Engineer: The target is uracil-DNA glycosylase from a Nitrospinota bacterium, an enzyme that removes uracil from DNA.

Its sequence is: MADQPAILSKANGNLHANIVFVAEAPGRFGAGRTGIPFHGDKSGDNFETLLAHIGLTRKDVFITNAALCNPLENGNNRRPKTSEIKNCQPFLKKTLDLICPEVVVTLGSTGLQAINLILGTRYQLKDRVAQPLTTPGFILFPLYHPSPRVTNWMRPLAQQKKDFKKIPRSTGE

Our 83-residue minibinder starts as: QSKEEEQKELERLMKQQSPAAQRLLKRFERALKEYKDSSDPEDEQLEDDLLDAGDDVMDEAERDGTEEPIEKIVKLMMRYYMQ

Backbone model:
Amino acid sequence: MADQPAILSKANGNLHANIVFVAEAPGRFGAGRTGIPFHGDKSGDNFETLLAHIGLTRKDVFITNAALCNPLENGNNRRPKTSEIKNCQPFLKKTLDLICPEVVVTLGSTGLQAINLILGTRYQLKDRVAQPLTTPGFILFPLYHPSPRVTNWMRPLAQQKKDFKKIPRSTGE
Amino acid sequence: QSKEEEQKELERLMKQQSPAAQRLLKRFERALKEYKDSSDPEDEQLEDDLLDAGDDVMDEAERDGTEEPIEKIVKLMMRYYMQ
């Protein structure tokens, strides 16, 4: 039947993208209603603004979540538990292996935690924001989440625009 | 100098606020400090506490009609602790 279509579909963007964004979970910041990451809410509007700031659109990148394999019909948005992130690790790793991006950008501490689990690292967002980190297979680039709560209280949108400008880009782009 | 000037401005602005707003602003400031000082990348509660504290400050500002001065104070705190 549906052999993981929500994980590796065109709704997530370009399957050959050089940049993969890893966010927290579907539905917490918009994707759960539409199945399209960052669609139908204010976080998605901010994300599109940030992409546009560096000349990109959703079609240029691939967007996925740390907890994509978990139930999506939660009526209450919540942060995924560590056990849920660990349970989804094989699916996230498979996604990265299939796309083979040059850069993995994490959006929020939960996305960074998911990559830490794959790599066996303990990077902290507040210490590593907008700093390229060399890893086996890709450059890791931790960023704050574009949600309005985060832009209000942790990382203003103006600063996030500066952060996006620092995302490592391939030559010719 | 610049950091010292920011601290003086913050203290001045804080003292102009109601006792209720001052208590909520101090809670937000503490949450910023705890977030900044944490060495545990998996401590999800610190982020949630910070976001909740910010929302509570702004809810009080909306009730009091003091959004503009409160936003100025919050921006100074964020700059002091997060930058």
């Amino acid at each position: 039947m549906a052999d993981q279509p929500a994980i590796l579909s065109k709704a997530n963007g370009n399957l050959h993208a050089n940049i993969v964004f890893v966010a927290e979970a579907p539905g917490r910041f918009g994707a759960g209603r539409t199945g399209i990451p960052f669609h139908g809410d204010k976080s998605g509007d901010n994300f599109e603004t940030l992409l546009a700031h560096i000349g990109l659109t959703r079609k240029d990148v691939f967007i996925t979540n740390a907890a994509l394999c978990n139930p999506l019909e939660n009526g209450n948005n919540r942060r995924p538990k560590t056990s849920e992130i660990k349970n989804c690790q094989p699916f996230l790793k498979k996604t990265l292996d299939l796309i083979c991006p040059e850069v993995v950008v994490t959006l929020g501490s939960t996305g960074l935690q998911a990559i830490n689990l794959i790599l066996g690292t303990r990077y902290q967002l507040k210490d590593r924001v907008a700093q390229p980190l060399t890893t086996p297979g890709f450059i890791l680039f931790p960023l704050y989440h574009p949600s309005p709560r985060v832009t209000n209280w942790m990382r203003p949108l103006a600063q996030q625009k500066k952060d996006f400008k620092k995302i490592p880009r391939s030559t010719g782009e | 100098q610049s950091k010292e000037e920011e601290q003086k401005e913050l203290e001045r602005l804080m003292k102009q606020q109601s006792p209720a707003a001052q208590r909520l602003l101090k809670r937000f400031e503490r949450a910023l400090k705890e977030y900044k000082d944490s060495s545990d990348p998996e401590d999800e509660q610190l982020e949630d506490d910070l976001l909740d504290a910010g929302d509570d400050v702004m809810d009080e500002a909306e009730r009091d009609g003091t959004e503009e001065p409160i936003e100025k104070i919050v921006k100074l705190m964020m700059r002091y602790y997060m930058q």

What is the site like?

Analyst: All structures and outcomes here are computed predictions, and none is measured. The site combines positive residues, R79, R122, K126 and R149, with a hydrophobic patch at W153 and M154. On binder helix 3, E47 and D48 pair with target R79, and D52 and D55 with target R149. Binder F28, L51, M58, V74 and M78 gather around target W153.

Engineer: Call the best design so far the reference, with each variant built from it. What does D48Y+D55Q do?

Analyst: The modelled interface deteriorates sharply. These helix 3 aspartates form salt bridges to target R79 and R149, and the variant has no reliable placement. Losing both charges is a plausible cause, but their effects can't be separated.

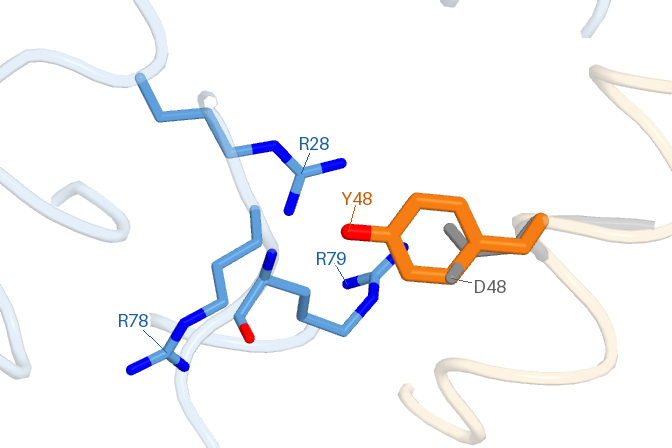
D48Y is overlaid on the reference pose near target R28, R78 and R79, with the old side chain gray, the new one orange and target residues blue. Here and below, any dashes link polar atoms that lie close in one sampled model; the text counts only contacts that most of the models share.

Engineer: What about E44V+E71Y+K75R?

Analyst: It is predicted to improve binding and becomes the reference. On helix 3, V44 touches target R79, as the glutamate does. Two previously unengaged helix 4 positions join in: Y71 lies against target W153, while R75 hydrogen-bonds to the backbone of W153 and M154 and touches P156. These additions may explain the gain, though no mutation is isolated.

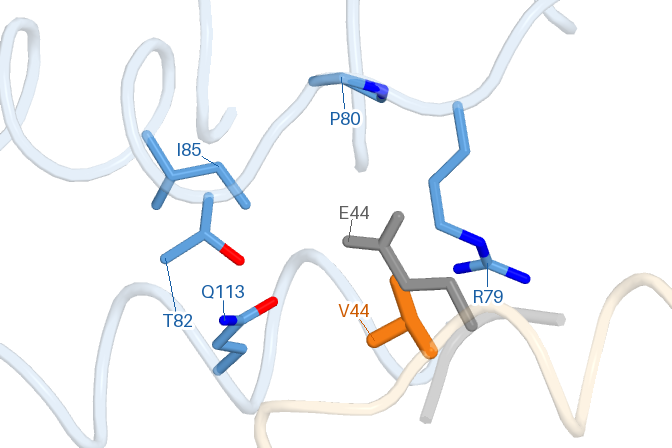
E44V is shown near target R79, T82 and Q113.

Engineer: And K8A+K36F+D43E?

Analyst: It is about level by the score, so the reference stays. Position 8, on helix 1, remains outside the interface. On helix 2, F36 loses a backbone hydrogen bond to target K126. Loop residue E43 gains bonds to the backbone of target L125 and K126, but its neighbours lose contacts with target R122 and Q124, perhaps cancelling the benefit.

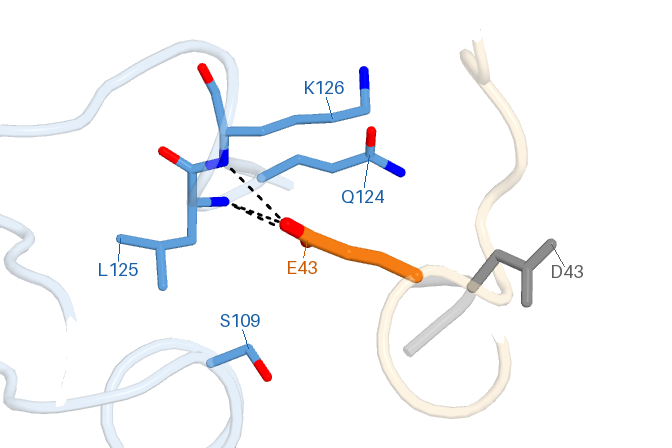
D43E is shown by target Q124, L125 and K126, with the old binder overlaid on the new pose.

Engineer: How does K36F+D55N fare?

Analyst: It is far inferior by the score, with no dependable pose. In the reference, binder D55 pairs with target R149 and hydrogen-bonds to W153. Asparagine has a similar shape without the charge, which may matter here, although position 36 changes too.

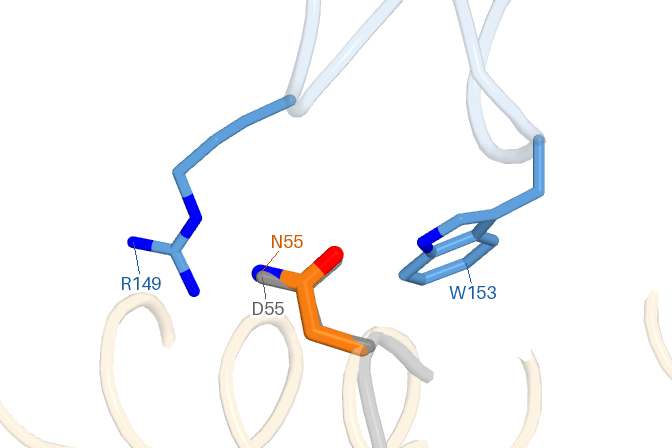
D55N is overlaid on the reference pose beside target R149 and W153.

Engineer: What happens with K36F+L50A?

Analyst: Predicted binding is essentially unchanged, and neither mutation is kept. Binder F36 retains the backbone bond to target K126 and also rests against that residue. Shortening L50 on helix 3 gives up most of its contact with target W153 and M154, apparently at little net cost.

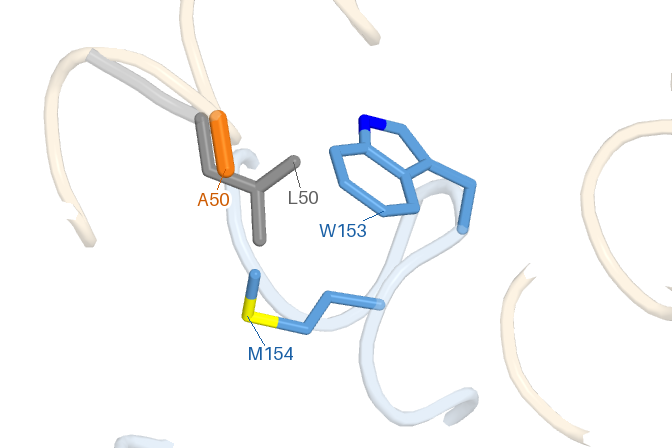
L50A is shown with target W153 and M154.

Engineer: And L10V+P41A+E47M?

Analyst: The modelled interface deteriorates. Binder E47 has a salt bridge to target R79 and a hydrogen bond to S109; methionine instead leans on target Y144 and M154. Loop residue A41 loses proline's contacts with target R122 and Q124, position 10 stays unengaged, and the pose shifts. The new hydrophobic contact seems insufficient compensation.

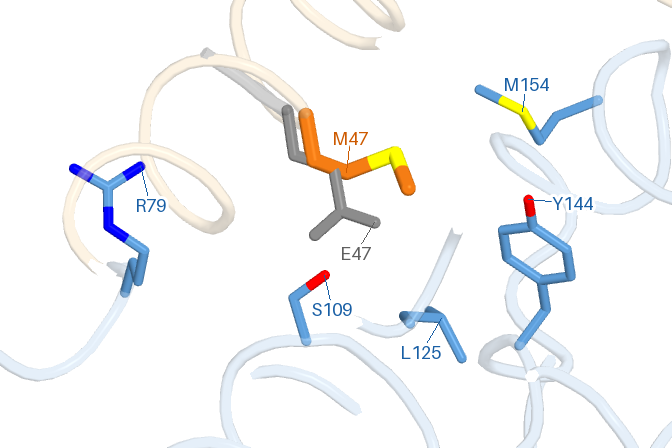
E47M is shown among target R79, S109, Y144 and M154.

Engineer: What does K8A+L50A+V57A give?

Analyst: The modelled interface holds steady, and the reference stands. Binder positions 8 and 57 make no lasting target contact before or after, and A50 only grazes target W153. This again suggests that leucine's bulk at 50 is dispensable.

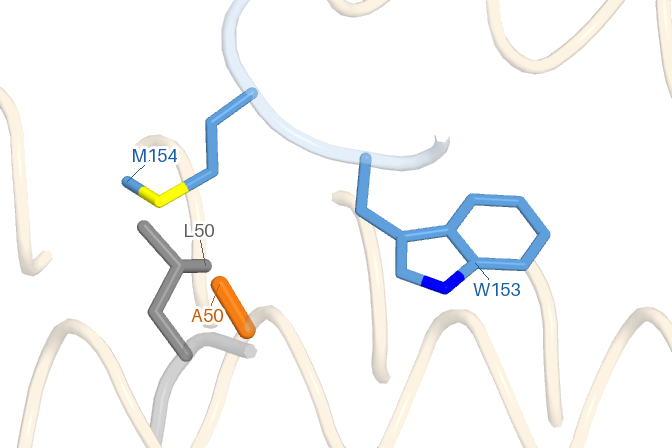
L50A appears beside target W153 and M154.

Engineer: How about M58F+V74W?

Analyst: It is predicted to impair binding severely. Binder M58 on helix 3 and V74 on helix 4 both sit against target W153. Larger rings may crowd the space that tryptophan occupies, but without a trustworthy pose this remains an inference.

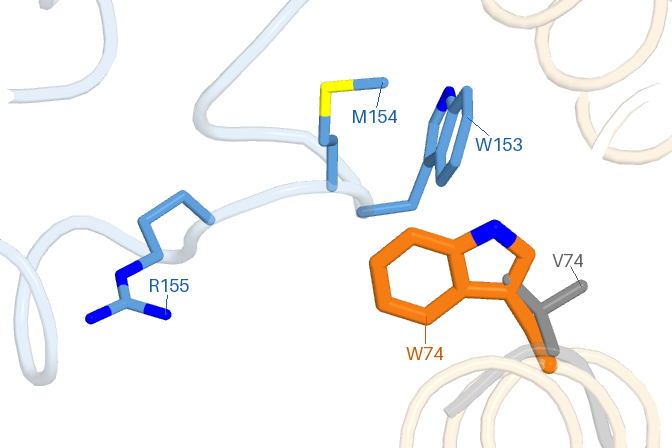
V74W is overlaid on the reference pose near target W153, M154 and R155.

Engineer: And P41T+D55Y?

Analyst: The modelled interface deteriorates greatly, leaving the binder's placement uncertain. The variant replaces both the loop proline against target R122 and Q124 and the aspartate serving target R149 and W153. A bulky, neutral tyrosine may fit poorly there, though either mutation could contribute.

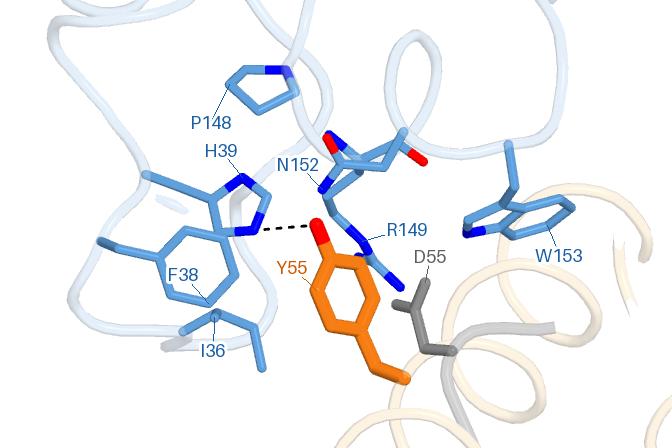
D55Y is shown near target R149, N152 and W153.

Engineer: What comes of S38D+E47W+R75L?

Analyst: By the score it is much inferior, and no convincing pose emerges. In the reference, loop residue S38 makes backbone hydrogen bonds with target Q124 and K126, E47 pairs with target R79, and R75 bonds to the target backbone. Tryptophan and leucine cannot reproduce the latter two interactions, which probably contributes.

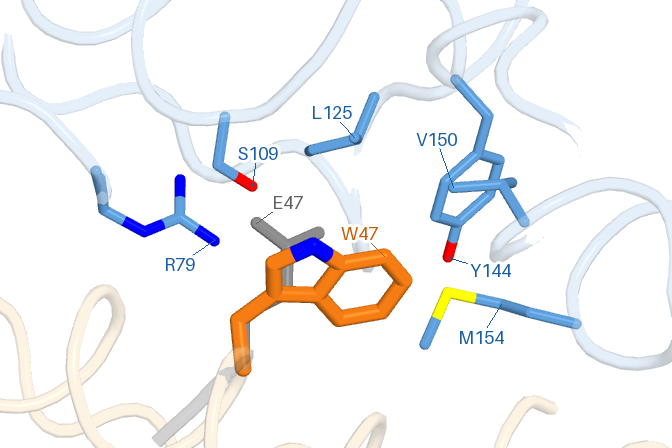
E47W is overlaid on the reference pose among target R79, S109, Y144 and M154.

Engineer: What about Y35W+D48H?

Analyst: This pair is predicted to impair binding. On helix 2, W35 keeps tyrosine's contact with target K126 and adds a backbone bond. H48 still touches target R79 but lacks the salt bridge. Binder E47 also loses its bridge to R79, and K36 and D55 lose hydrogen bonds, so weaker polar pairing may outweigh the gains.

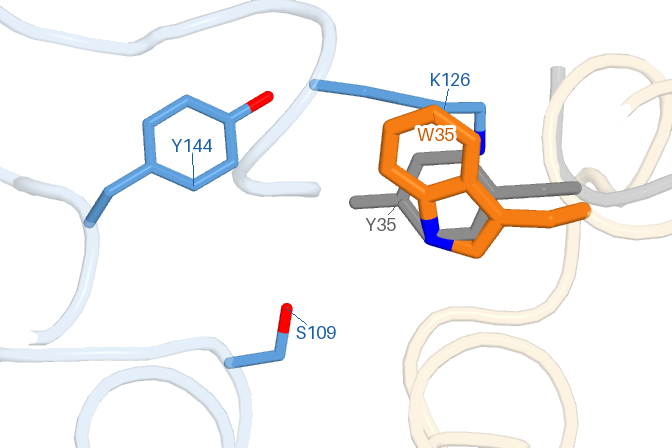
Y35W is shown with target S109, K126 and Y144.

Engineer: And V44E+M82D?

Analyst: It is inferior by the score. Binder position 44 touches target R79 either way, while D82 on helix 4 loses methionine's contact with target K126. Neither new acid forms a salt bridge, suggesting that negative charge needs the right placement even on this positive site.

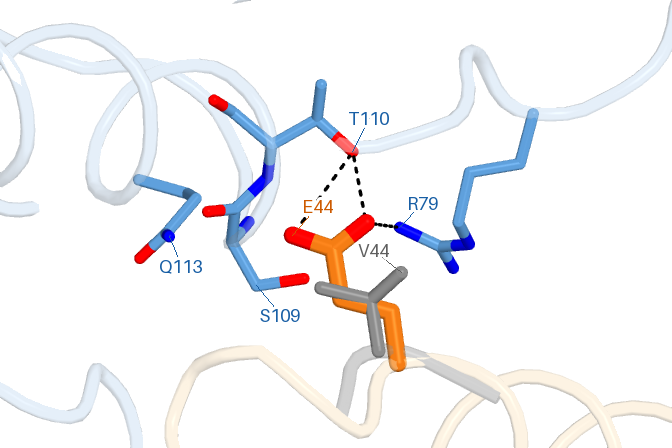
V44E is shown near target R79, S109, T110 and Q113.

Engineer: How does V44L+R79E do?

Analyst: The modelled interface improves, making this the new reference. Like valine, L44 rests against target R79. The binder's own position 79, on helix 4, has no stable target contact as arginine or glutamate. The contacts therefore don't explain the gain; a snugger leucine or more favorable overall charge are possibilities.

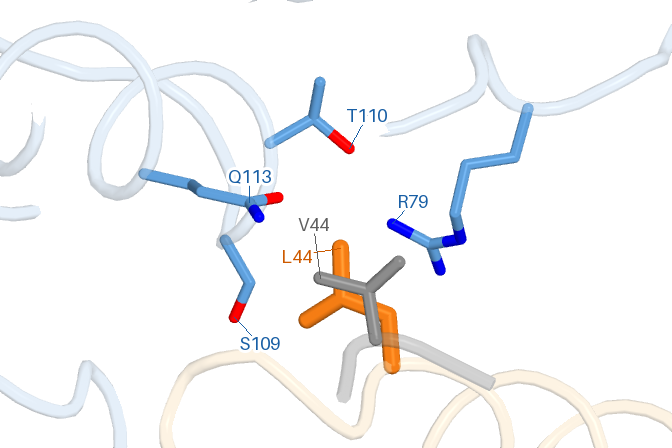
V44L is shown near target R79, S109, T110 and Q113.

Engineer: What does K36F+D43E+D55N do?

Analyst: Predicted binding stays about the same, so it isn't adopted. Binder F36 lies against target K126, and E43 is unengaged. N55 loses the salt bridge but hydrogen-bonds to target N152 and the R149 backbone, while binder D48 picks up a bridge to R149. That compensation may be why this variant holds where K36F+D55N, on the earlier reference, does not.

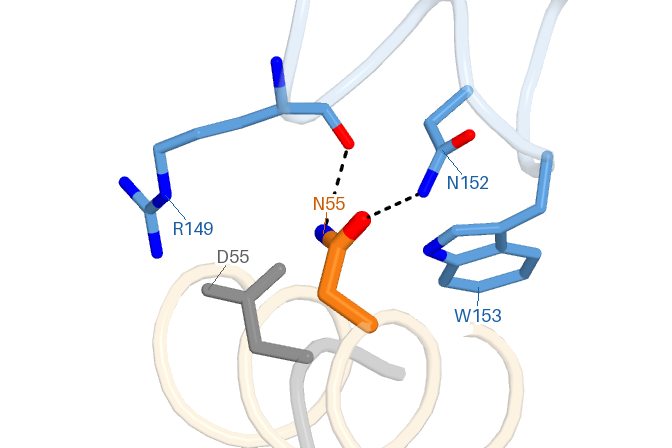
D55N is shown with target R149, N152 and W153.

Engineer: And K36F+L50A on the current reference?

Analyst: It is superior by the score and is carried forward. As before, F36 adds packing against target K126, and A50 has little contact with target W153 and M154. Elsewhere, binder S39 gains a backbone bond to target R122 and R75 regains its bonds to the target backbone, while some hydrophobic contacts disappear. The same pair is neutral before V44L+R79E, so its benefit seems to depend on the surrounding sequence.

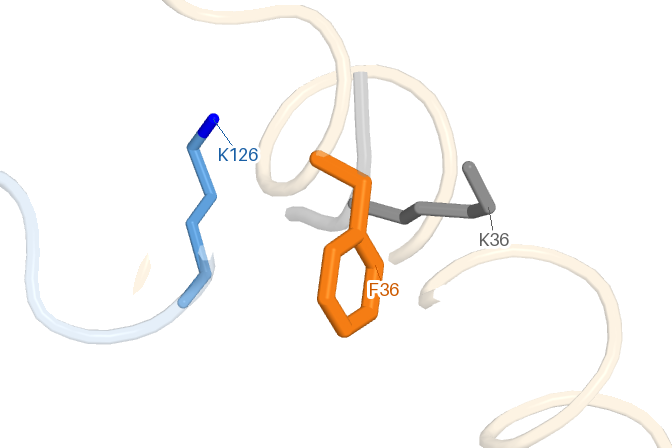
K36F is shown beside target K126.

Engineer: What about F36E+L44S?

Analyst: The modelled interface deteriorates drastically, with no credible pose. In the reference, F36 lies against target K126, and L44 against target R79, S109 and T110. Lysine and arginine have long hydrocarbon stems, and the polar replacements probably cover these less well, though their individual effects are unknown.

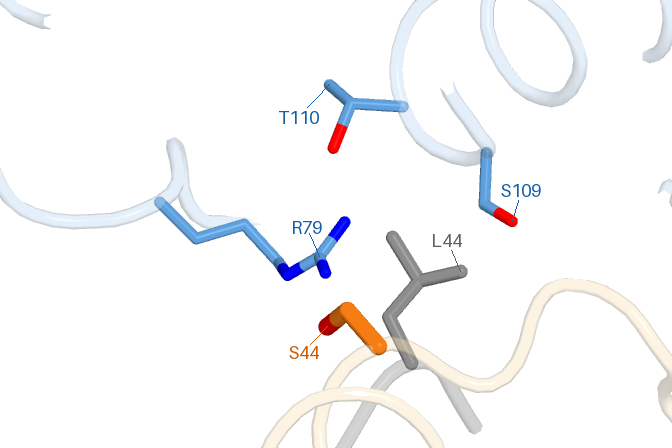
L44S is overlaid on the reference pose near target R79, S109 and T110.

Engineer: Which design is best overall?

Analyst: The one carrying K36F+E44L+L50A+E71Y+K75R+R79E. It is far superior to the start by the score, and its interface is predicted with confidence.

Its sequence is: QSKEEEQKELERLMKQQSPAAQRLLKRFERALKEYFDSSDPEDLQLEDDALDAGDDVMDEAERDGTEEPIYKIVRLMMEYYMQ

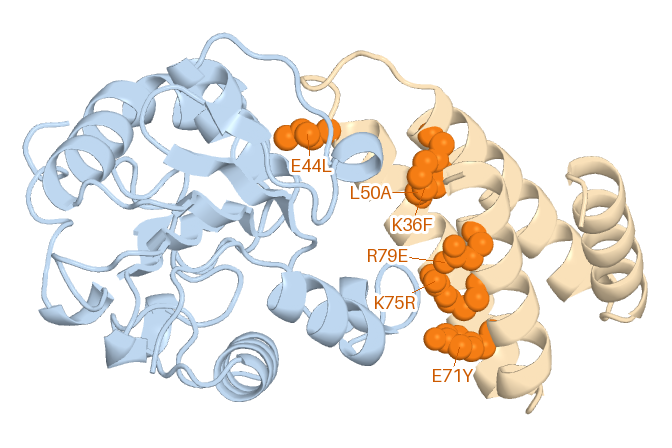
The final complex shows the target in pale blue and the binder in pale orange, with side chains that differ from the start as orange spheres.

Engineer: So what does this target want from a binder?

Analyst: The predictions favor acids on helix 3, with E47 and D48 facing target R79, and D52 and D55 facing target R149. Around target W153 and M154, they favor hydrophobic binder residues F28, L51, M58, Y71, V74 and M78, plus R75 to reach the target backbone. Binder Y35 and F36 suit target K126, L44 suits target R79, and the loop containing S38, S39 and P41 holds the stretch around target R122 and Q124. Binder position 50 can be small.

They argue against enlarging binder positions 58 and 74 together, making 36 and 44 both polar as in F36E+L44S, or removing the paired acids, although N55 is tolerated in one setting where D48 takes over its salt bridge. Every variant combines mutations, so these preferences are best read in their sequence context.